# Designing a nanobody against ribosomal protein bS6

The target is bS6, a protein of the bacterial small ribosomal subunit. The site is one face of its β-sheet, mixing hydrophobic and charged side chains, along with parts of its acidic C-terminal tail.

Target sequence: MRKYETVLIVNPEISEEERQPLFDKLKGLVSADGGMLVKFDEWGHKRLAYEIKKHIRGYYLLMVFCGDGALVKEVERNLRLDDRVLKYMTVLVDEAVDPEAIKAEIEAAKEQESKRETAEQATSEGEEKGDAEPVETSEATVSETEQIENTAETSEQEGPK

Starting nanobody: EVQLQASGGGLVQAGGSLRLSCAASGSFLMIYKSAWYRQSPGKERELVAKSEYKTTTYADSVKGRFTISNDAAKNTVDLQMNSLKPEDTAVYYCNALFLRIPSGRLGALRVWGQGTQVTVSS

Modelled complex:
């Protein structure tokens, strides 16, 4: 089982509601083919260094998943055909992963996200359409980022000097 | 075209603090991944800290003392080093993986900064 990272840049002019079906489809593709979704991070709107399809901004998403080459081909085929997707890139980050280690990674990521959502809900209940709900005060504020990396296949500039 | 310039090294007493910085310049969309490595005399280069999106990972020997961070406004990758020990003496190297579109396709480029000496005296 291999581990992959897909970075995609989504049309910044579509709403969150229009983005969600694309994201749900991608998650479903990974699950349906016996893959394992490790991480699904929305990086949000970011300015592009140059124009892509008449846009100077993009909505960035990172998807980390495990599967085989056929899964990657299916994911990329769907991205290529979707007009909401401006650009995408998939890299192989690990050729052979232990499924048990990946399950542990997924469980740890779910725990972190659940803790974040609980803190956000405690402060923003009633956000959806307005907000109004009394907010349960939460001091949960540790924003430390942890990442798992294997070698990416890319063009290089060598260092150190 | 993309470069990383390391700075912030020097001599410091044990228990002290030091902040290393790597400044990125050139044409790129964003810093995709970043890391700090170090190499002590007679040893192989080892990973000290890495940052991937919102996730950071640290070597056991520096956990709780060192913090890697990114400044998107300045395009820098920083390593804050607190409670320094003599065994932290090494040449420190930054490394980053940049997202860019060199031929109309999204891709990544890995770049290393030059080494910066950190010396911790007792």

Every structure and outcome here is computed, and none has been measured. Numbering runs sequentially along each chain, with no antibody scheme. Each mutant is built on and compared with the reference, the best design so far. Swapped residues always belong to the binder, and their contact partners to the target.

## 1. Positions 33 and 56

With glutamine in place of Lys33 and leucine in place of Thr56, predicted affinity decreases sharply. No reliable pose emerges. Lys33, in CDR1, forms a salt bridge with target Glu5, while Thr56 in CDR2 has no steady partner. Losing the charge is the likelier cause, though the swaps are not separated.

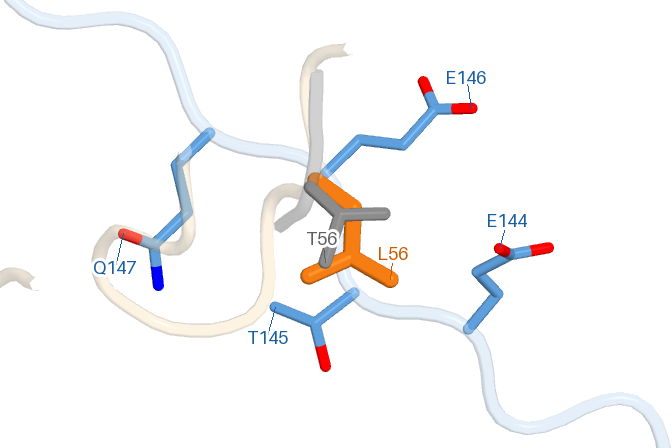
Leucine in place of Thr56, overlaid on the reference pose near target Glu144 to Gln147, with the old side chain gray, the new orange and the target blue. The close-ups each come from a single predicted structure, whose polar contacts are dashed; the text counts only contacts that most of the models share.

## 2. Positions 54 and 109

Glycine in place of Lys54 and glutamine in place of Leu109 improve predicted binding. Lys54 sat near target Arg116, so glycine may relieve repulsion. Gln109 gives up leucine's contact with Ser155. As the pose shifts, binder Arg110 loses its backbone hydrogen bond to Ser155 and gains a salt bridge with Glu146. Both swaps enter the reference.

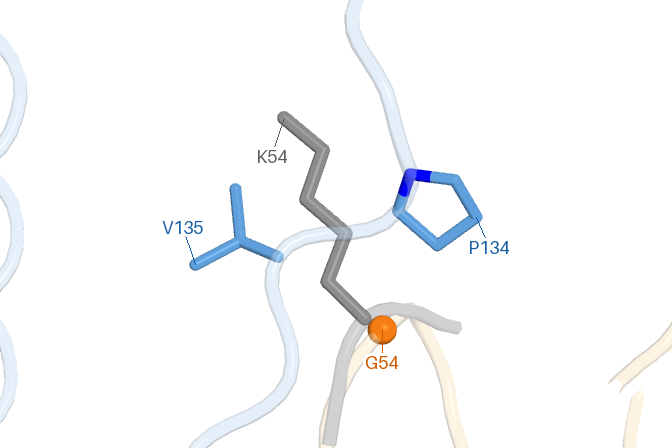
Glycine in place of Lys54, overlaid beside target Pro134 and Val135.

## 3. Positions 28, 29, 97 and 106

Leucine in place of Phe28, alanine in place of Leu29, tryptophan in place of Leu97 and phenylalanine in place of Leu106 make a far poorer predicted binder. It cannot be placed confidently. Phe28 and Leu97 only grazed the target, but Leu29 rested on Leu48, Tyr50 and Ile56, and Leu106 nestled among Val7, Ile9, Lys87, Tyr88 and Met89. Disturbing either hydrophobic contact could be responsible.

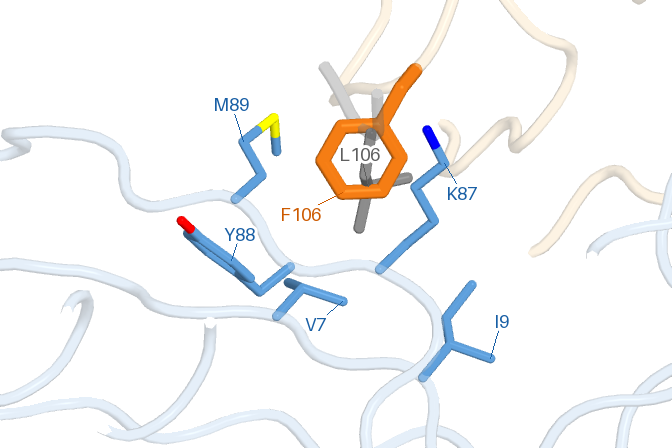
Phenylalanine in place of Leu106, with target Val7, Ile9, Lys87, Tyr88 and Met89.

## 4. Positions 28, 29, 102 and 106

Tyrosine in place of Phe28, lysine in place of Leu29, isoleucine in place of Pro102 and tyrosine in place of Leu106 are expected to hurt badly. The pose is again uncertain. Pro102, like Phe28, only brushed Tyr50, so suspicion falls on the charge at 29 and the bulk at 106.

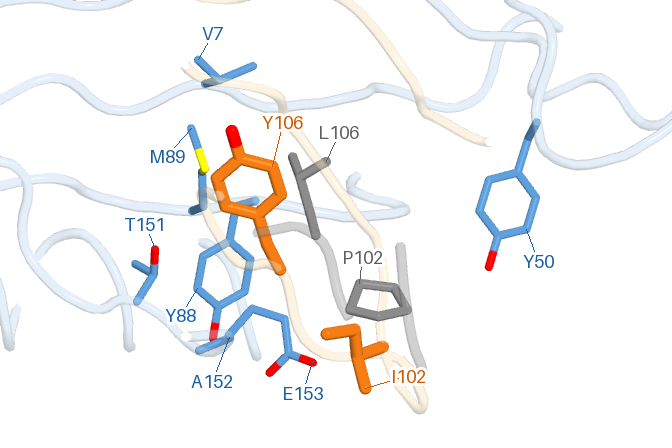
Tyrosine in place of Leu106 and isoleucine in place of Pro102, overlaid near target Val7, Tyr50, Tyr88 and Met89.

## 5. Position 33

With leucine in place of Lys33, predicted binding is greatly reduced. No dependable pose remains. The lysine paired with target Glu5 and Glu146, which leucine cannot do. Together with mutant 1, this suggests the positive charge matters.

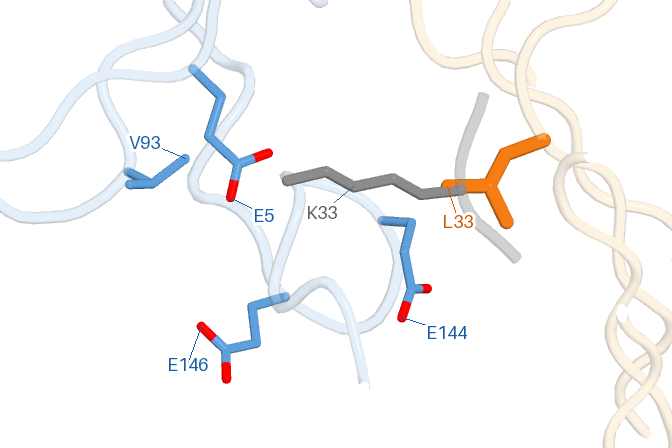
Leucine in place of Lys33, with target Glu5, Val93 and Glu146.

## 6. Positions 101 and 109

Predicted affinity decreases steeply with serine in place of both Ile101 and Gln109. Ile101, in CDR3, lay against Tyr50, Ile56 and Lys87, and its backbone hydrogen-bonded to Tyr50. Serine merely skims Tyr50 and Lys87, and the shift in pose parts binder Thr57 from target Ala140. Neither residue at 109 has a steady partner, which points to the lost isoleucine.

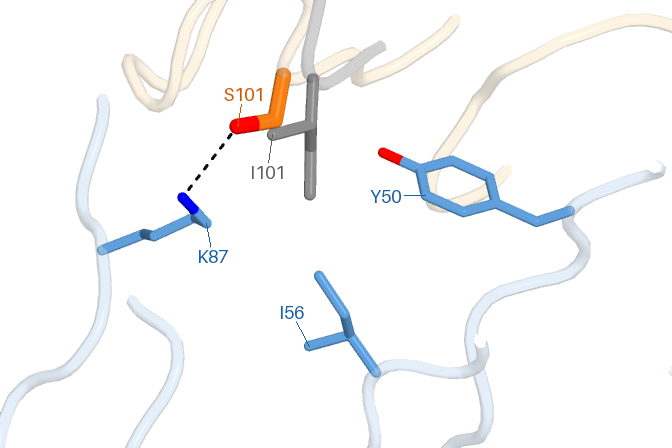
Serine in place of Ile101, with target Tyr50, Ile56 and Lys87.

## 7. Position 106

Tyrosine in place of Leu106 gives a much poorer predicted binder. This swap alone leaves the pose unresolved. The hollow around target Val7, Ile9 and Met89 probably suits leucine better than a large ring, which would fit the phenylalanine result too.

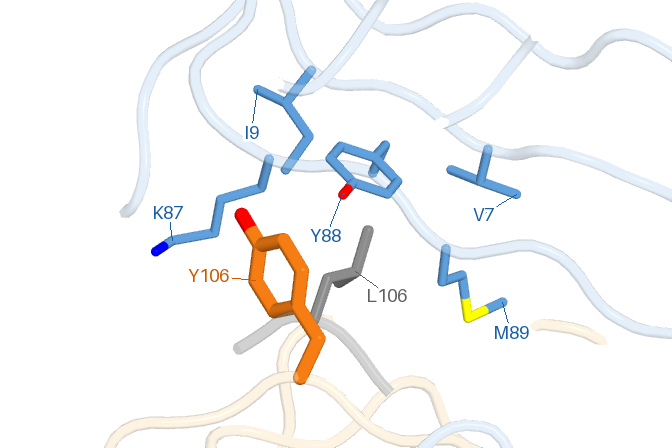
Tyrosine in place of Leu106, overlaid among target Val7, Ile9, Lys87, Tyr88 and Met89.

## 8. Position 53

With histidine in place of Tyr53, predicted affinity increases. The smaller CDR2 ring keeps the hydrogen bond to Glu5 and the contact with Leu62, and leans on Trp43 instead of Lys39. It may simply fit better, even though the shifted pose costs binder Arg110 its salt bridge. This mutant becomes the reference.

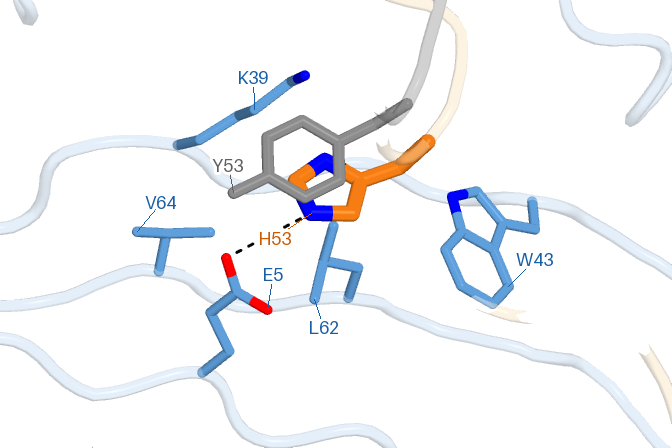
Histidine in place of Tyr53, with target Glu5, Lys39, Trp43 and Leu62.

## 9. Position 104

Alanine in place of Gly104 is expected to hurt severely. The backbone hydrogen bond to Lys87 survives, but the pose moves: binder Met30 leaves Leu48, and binder Ile101 leaves Ile56 and Lys87. CDR3 may need a backbone shape here that glycine adopts most easily.

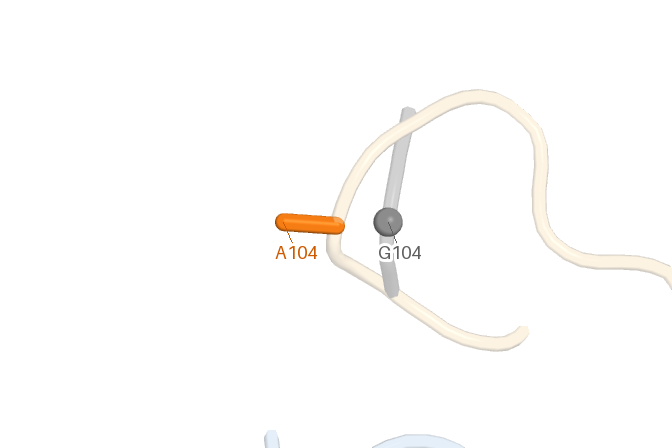
Alanine in place of Gly104, overlaid, with no target residue near enough to draw.

## 10. Positions 57 and 109

Tyrosine in place of Thr57 and arginine in place of Gln109 leave predicted binding essentially unchanged. Tyr57 gains a contact with Thr137 in the tail, while Arg109 finds no steady partner. The shifted pose brings binder Glu52 near target Glu5, perhaps offsetting any gain. Neither swap is kept.

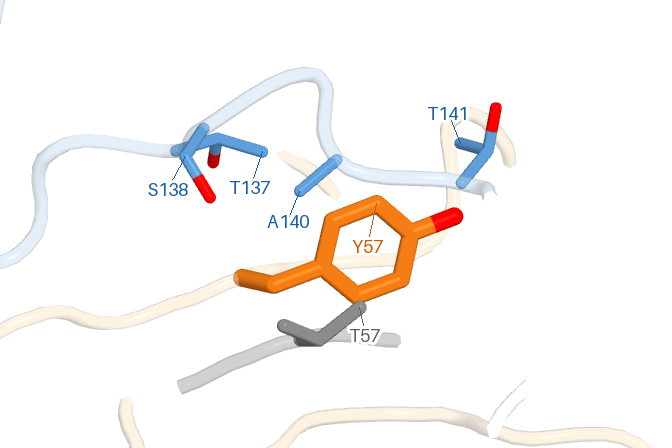
Tyrosine in place of Thr57, with target Thr137, Ser138, Ala140 and Thr141.

## 11. Positions 29, 32, 53 and 104

Phenylalanine in place of Leu29, glutamine in place of Tyr32, valine in place of His53 and phenylalanine in place of Gly104 greatly reduce predicted binding. The model finds no convincing pose. Tyr32 and His53 both hydrogen-bonded to Glu5 and covered Trp43 and Leu62, Leu29 lay against the Tyr50 patch, and Gly104 already resists alanine. Any of the swaps could be responsible.

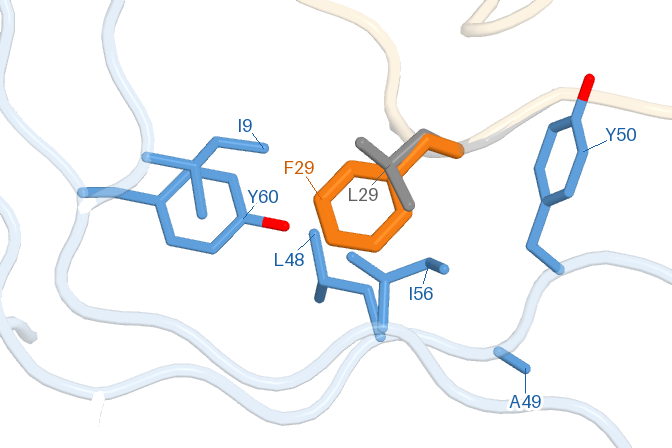
Phenylalanine in place of Leu29, overlaid near target Leu48, Tyr50, Ile56 and Tyr60.

## 12. Positions 107 and 109

Predicted affinity holds about level with valine in place of Gly107 and arginine in place of Gln109. Valine only grazes Met89, as glycine did, and arginine has no lasting contact. This glycine seems more tolerant than Gly104, but the reference stands.

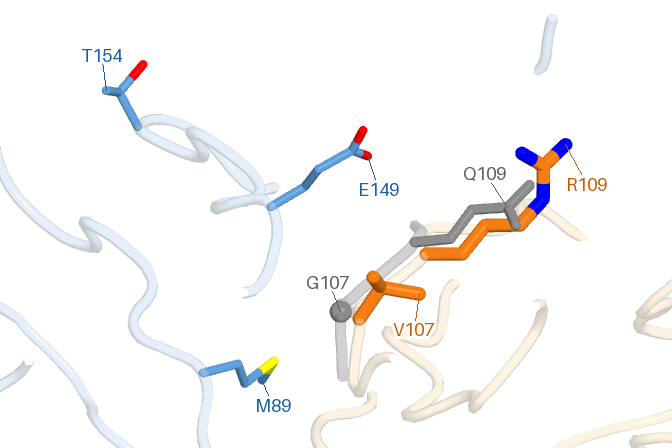
Valine in place of Gly107 and arginine in place of Gln109, with target Met89, Glu149 and Thr154.

## 13. Position 57

Tyrosine in place of Thr57, on its own, is expected to make little difference. Neither side chain holds onto the target, so the Thr137 contact in mutant 10 looks incidental. Threonine stays.

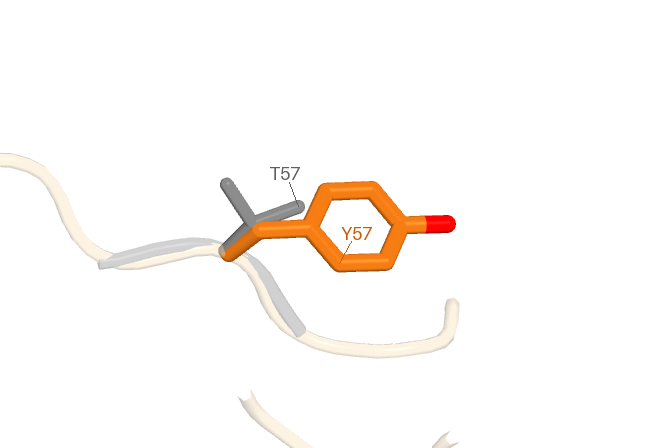
Tyrosine in place of Thr57, overlaid, with no target residue within drawing range.

## 14. Positions 53, 54, 56 and 105

Methionine in place of His53, alanine in place of Gly54, proline in place of Thr56 and glutamine in place of Arg105 yield a far poorer predicted binder. Met53 keeps Trp43 but loses Leu62 and the hydrogen bond to Glu5, and binder Tyr32 also slips off Leu62. The other positions touch the target lightly at most. Losing histidine is a plausible cause, although proline could also distort CDR2.

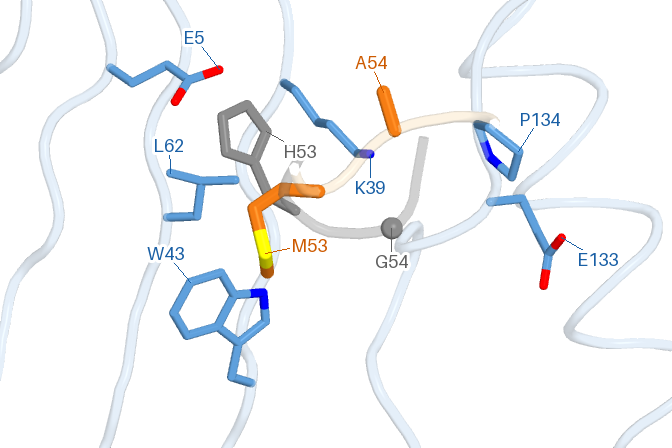
Methionine in place of His53 and alanine in place of Gly54, with target Glu5, Trp43, Leu62 and Pro134.

## 15. Positions 56, 103, 109 and 110

With leucine in place of Thr56, aspartate in place of Ser103, arginine in place of Gln109 and tyrosine in place of Arg110, predicted binding is improved. None of the old residues had a steady partner, and now only Arg109 and Tyr110 brush the tail. The pose shifts, giving binder Phe28 a backbone hydrogen bond with the backbone of target Tyr50. That may explain the gain, but no single swap can be credited. All are carried forward, and tolerance of Leu56 further implicates the loss of Lys33 in mutant 1.

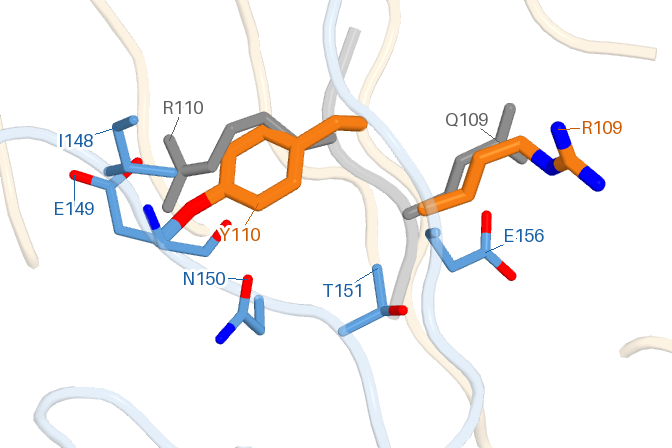
Tyrosine in place of Arg110 and arginine in place of Gln109, with target Glu149, Thr151 and Glu156.

## 16. Position 101

Aspartate in place of Ile101 causes a large decrease in predicted affinity. In a different pose, it forms a salt bridge with Lys87 and a backbone hydrogen bond to Tyr50, but loses Ile56. As with serine, a polar side chain seems a poor substitute for hydrophobic packing here.

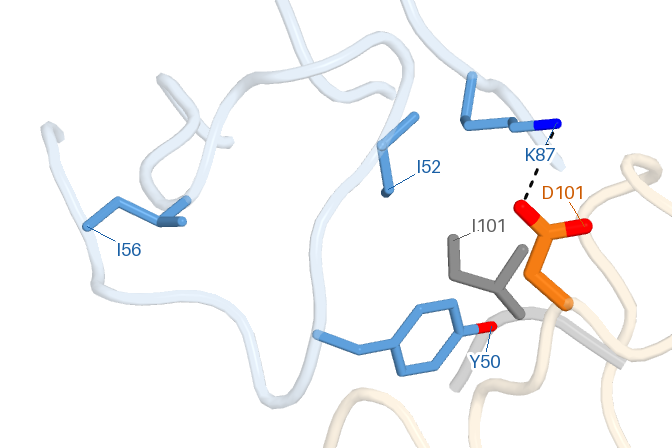
Aspartate in place of Ile101, with target Tyr50, Ile52, Ile56 and Lys87.

## 17. Positions 29 and 101

Serine in place of Leu29 and tyrosine in place of Ile101 are expected to hurt greatly. No trustworthy pose is found. Both original residues lay against target Tyr50; serine may be too small and polar, and tyrosine too bulky.

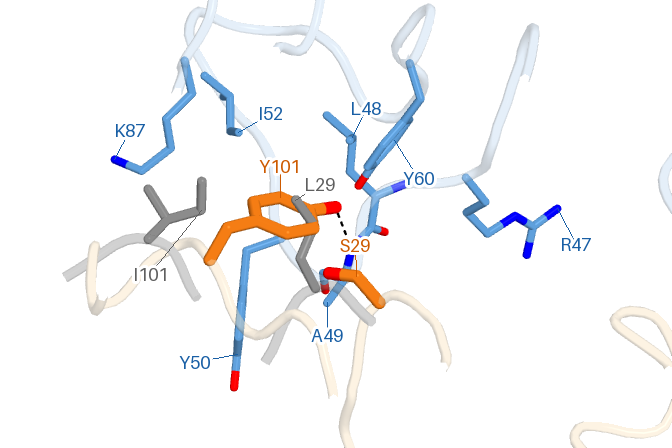
Tyrosine in place of Ile101 and serine in place of Leu29, with target Leu48, Tyr50 and Lys87.

## The resulting design

Mutant 15 is the best overall, a far better predicted binder than the start, with a confidently modelled interface. It carries His53, Gly54, Leu56, Asp103, Arg109 and Tyr110.

Final sequence: EVQLQASGGGLVQAGGSLRLSCAASGSFLMIYKSAWYRQSPGKERELVAKSEHGTLTYADSVKGRFTISNDAAKNTVDLQMNSLKPEDTAVYYCNALFLRIPDGRLGARYVWGQGTQVTVSS

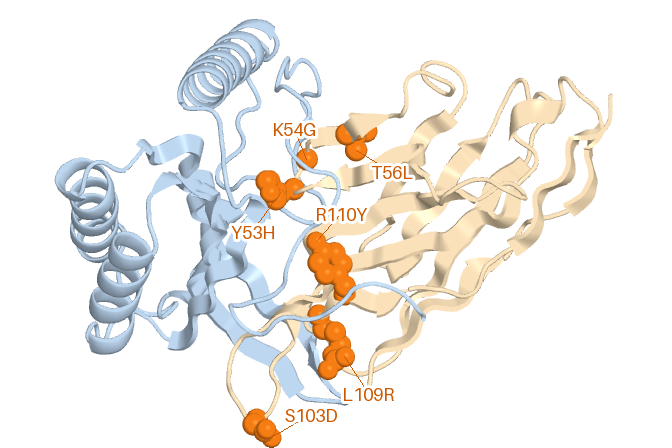
The whole complex, target pale blue and binder pale orange, with side chains that differ from the start as orange spheres.

## What this target wants

The predictions favor a positive charge at binder position 33 and hydrogen-bonding rings at 32 and 53, all meeting target Glu5, with histidine preferred to tyrosine at 53. They favor aliphatic side chains on the sheet: binder Leu106 against Val7, Ile9 and Met89, and binder Ile101 against Tyr50, Ile56 and Lys87. Binder Leu29, beside target Leu48 and Tyr50, also looks worth keeping, though it is never changed alone.

They disfavor neutralizing Lys33, making 101 polar, putting an aromatic ring at 106 or adding even a methyl group to Gly104. Binder positions 57, 107 and 109 appear more forgiving, and contacts with the target's tail come and go without reliably tracking predicted affinity.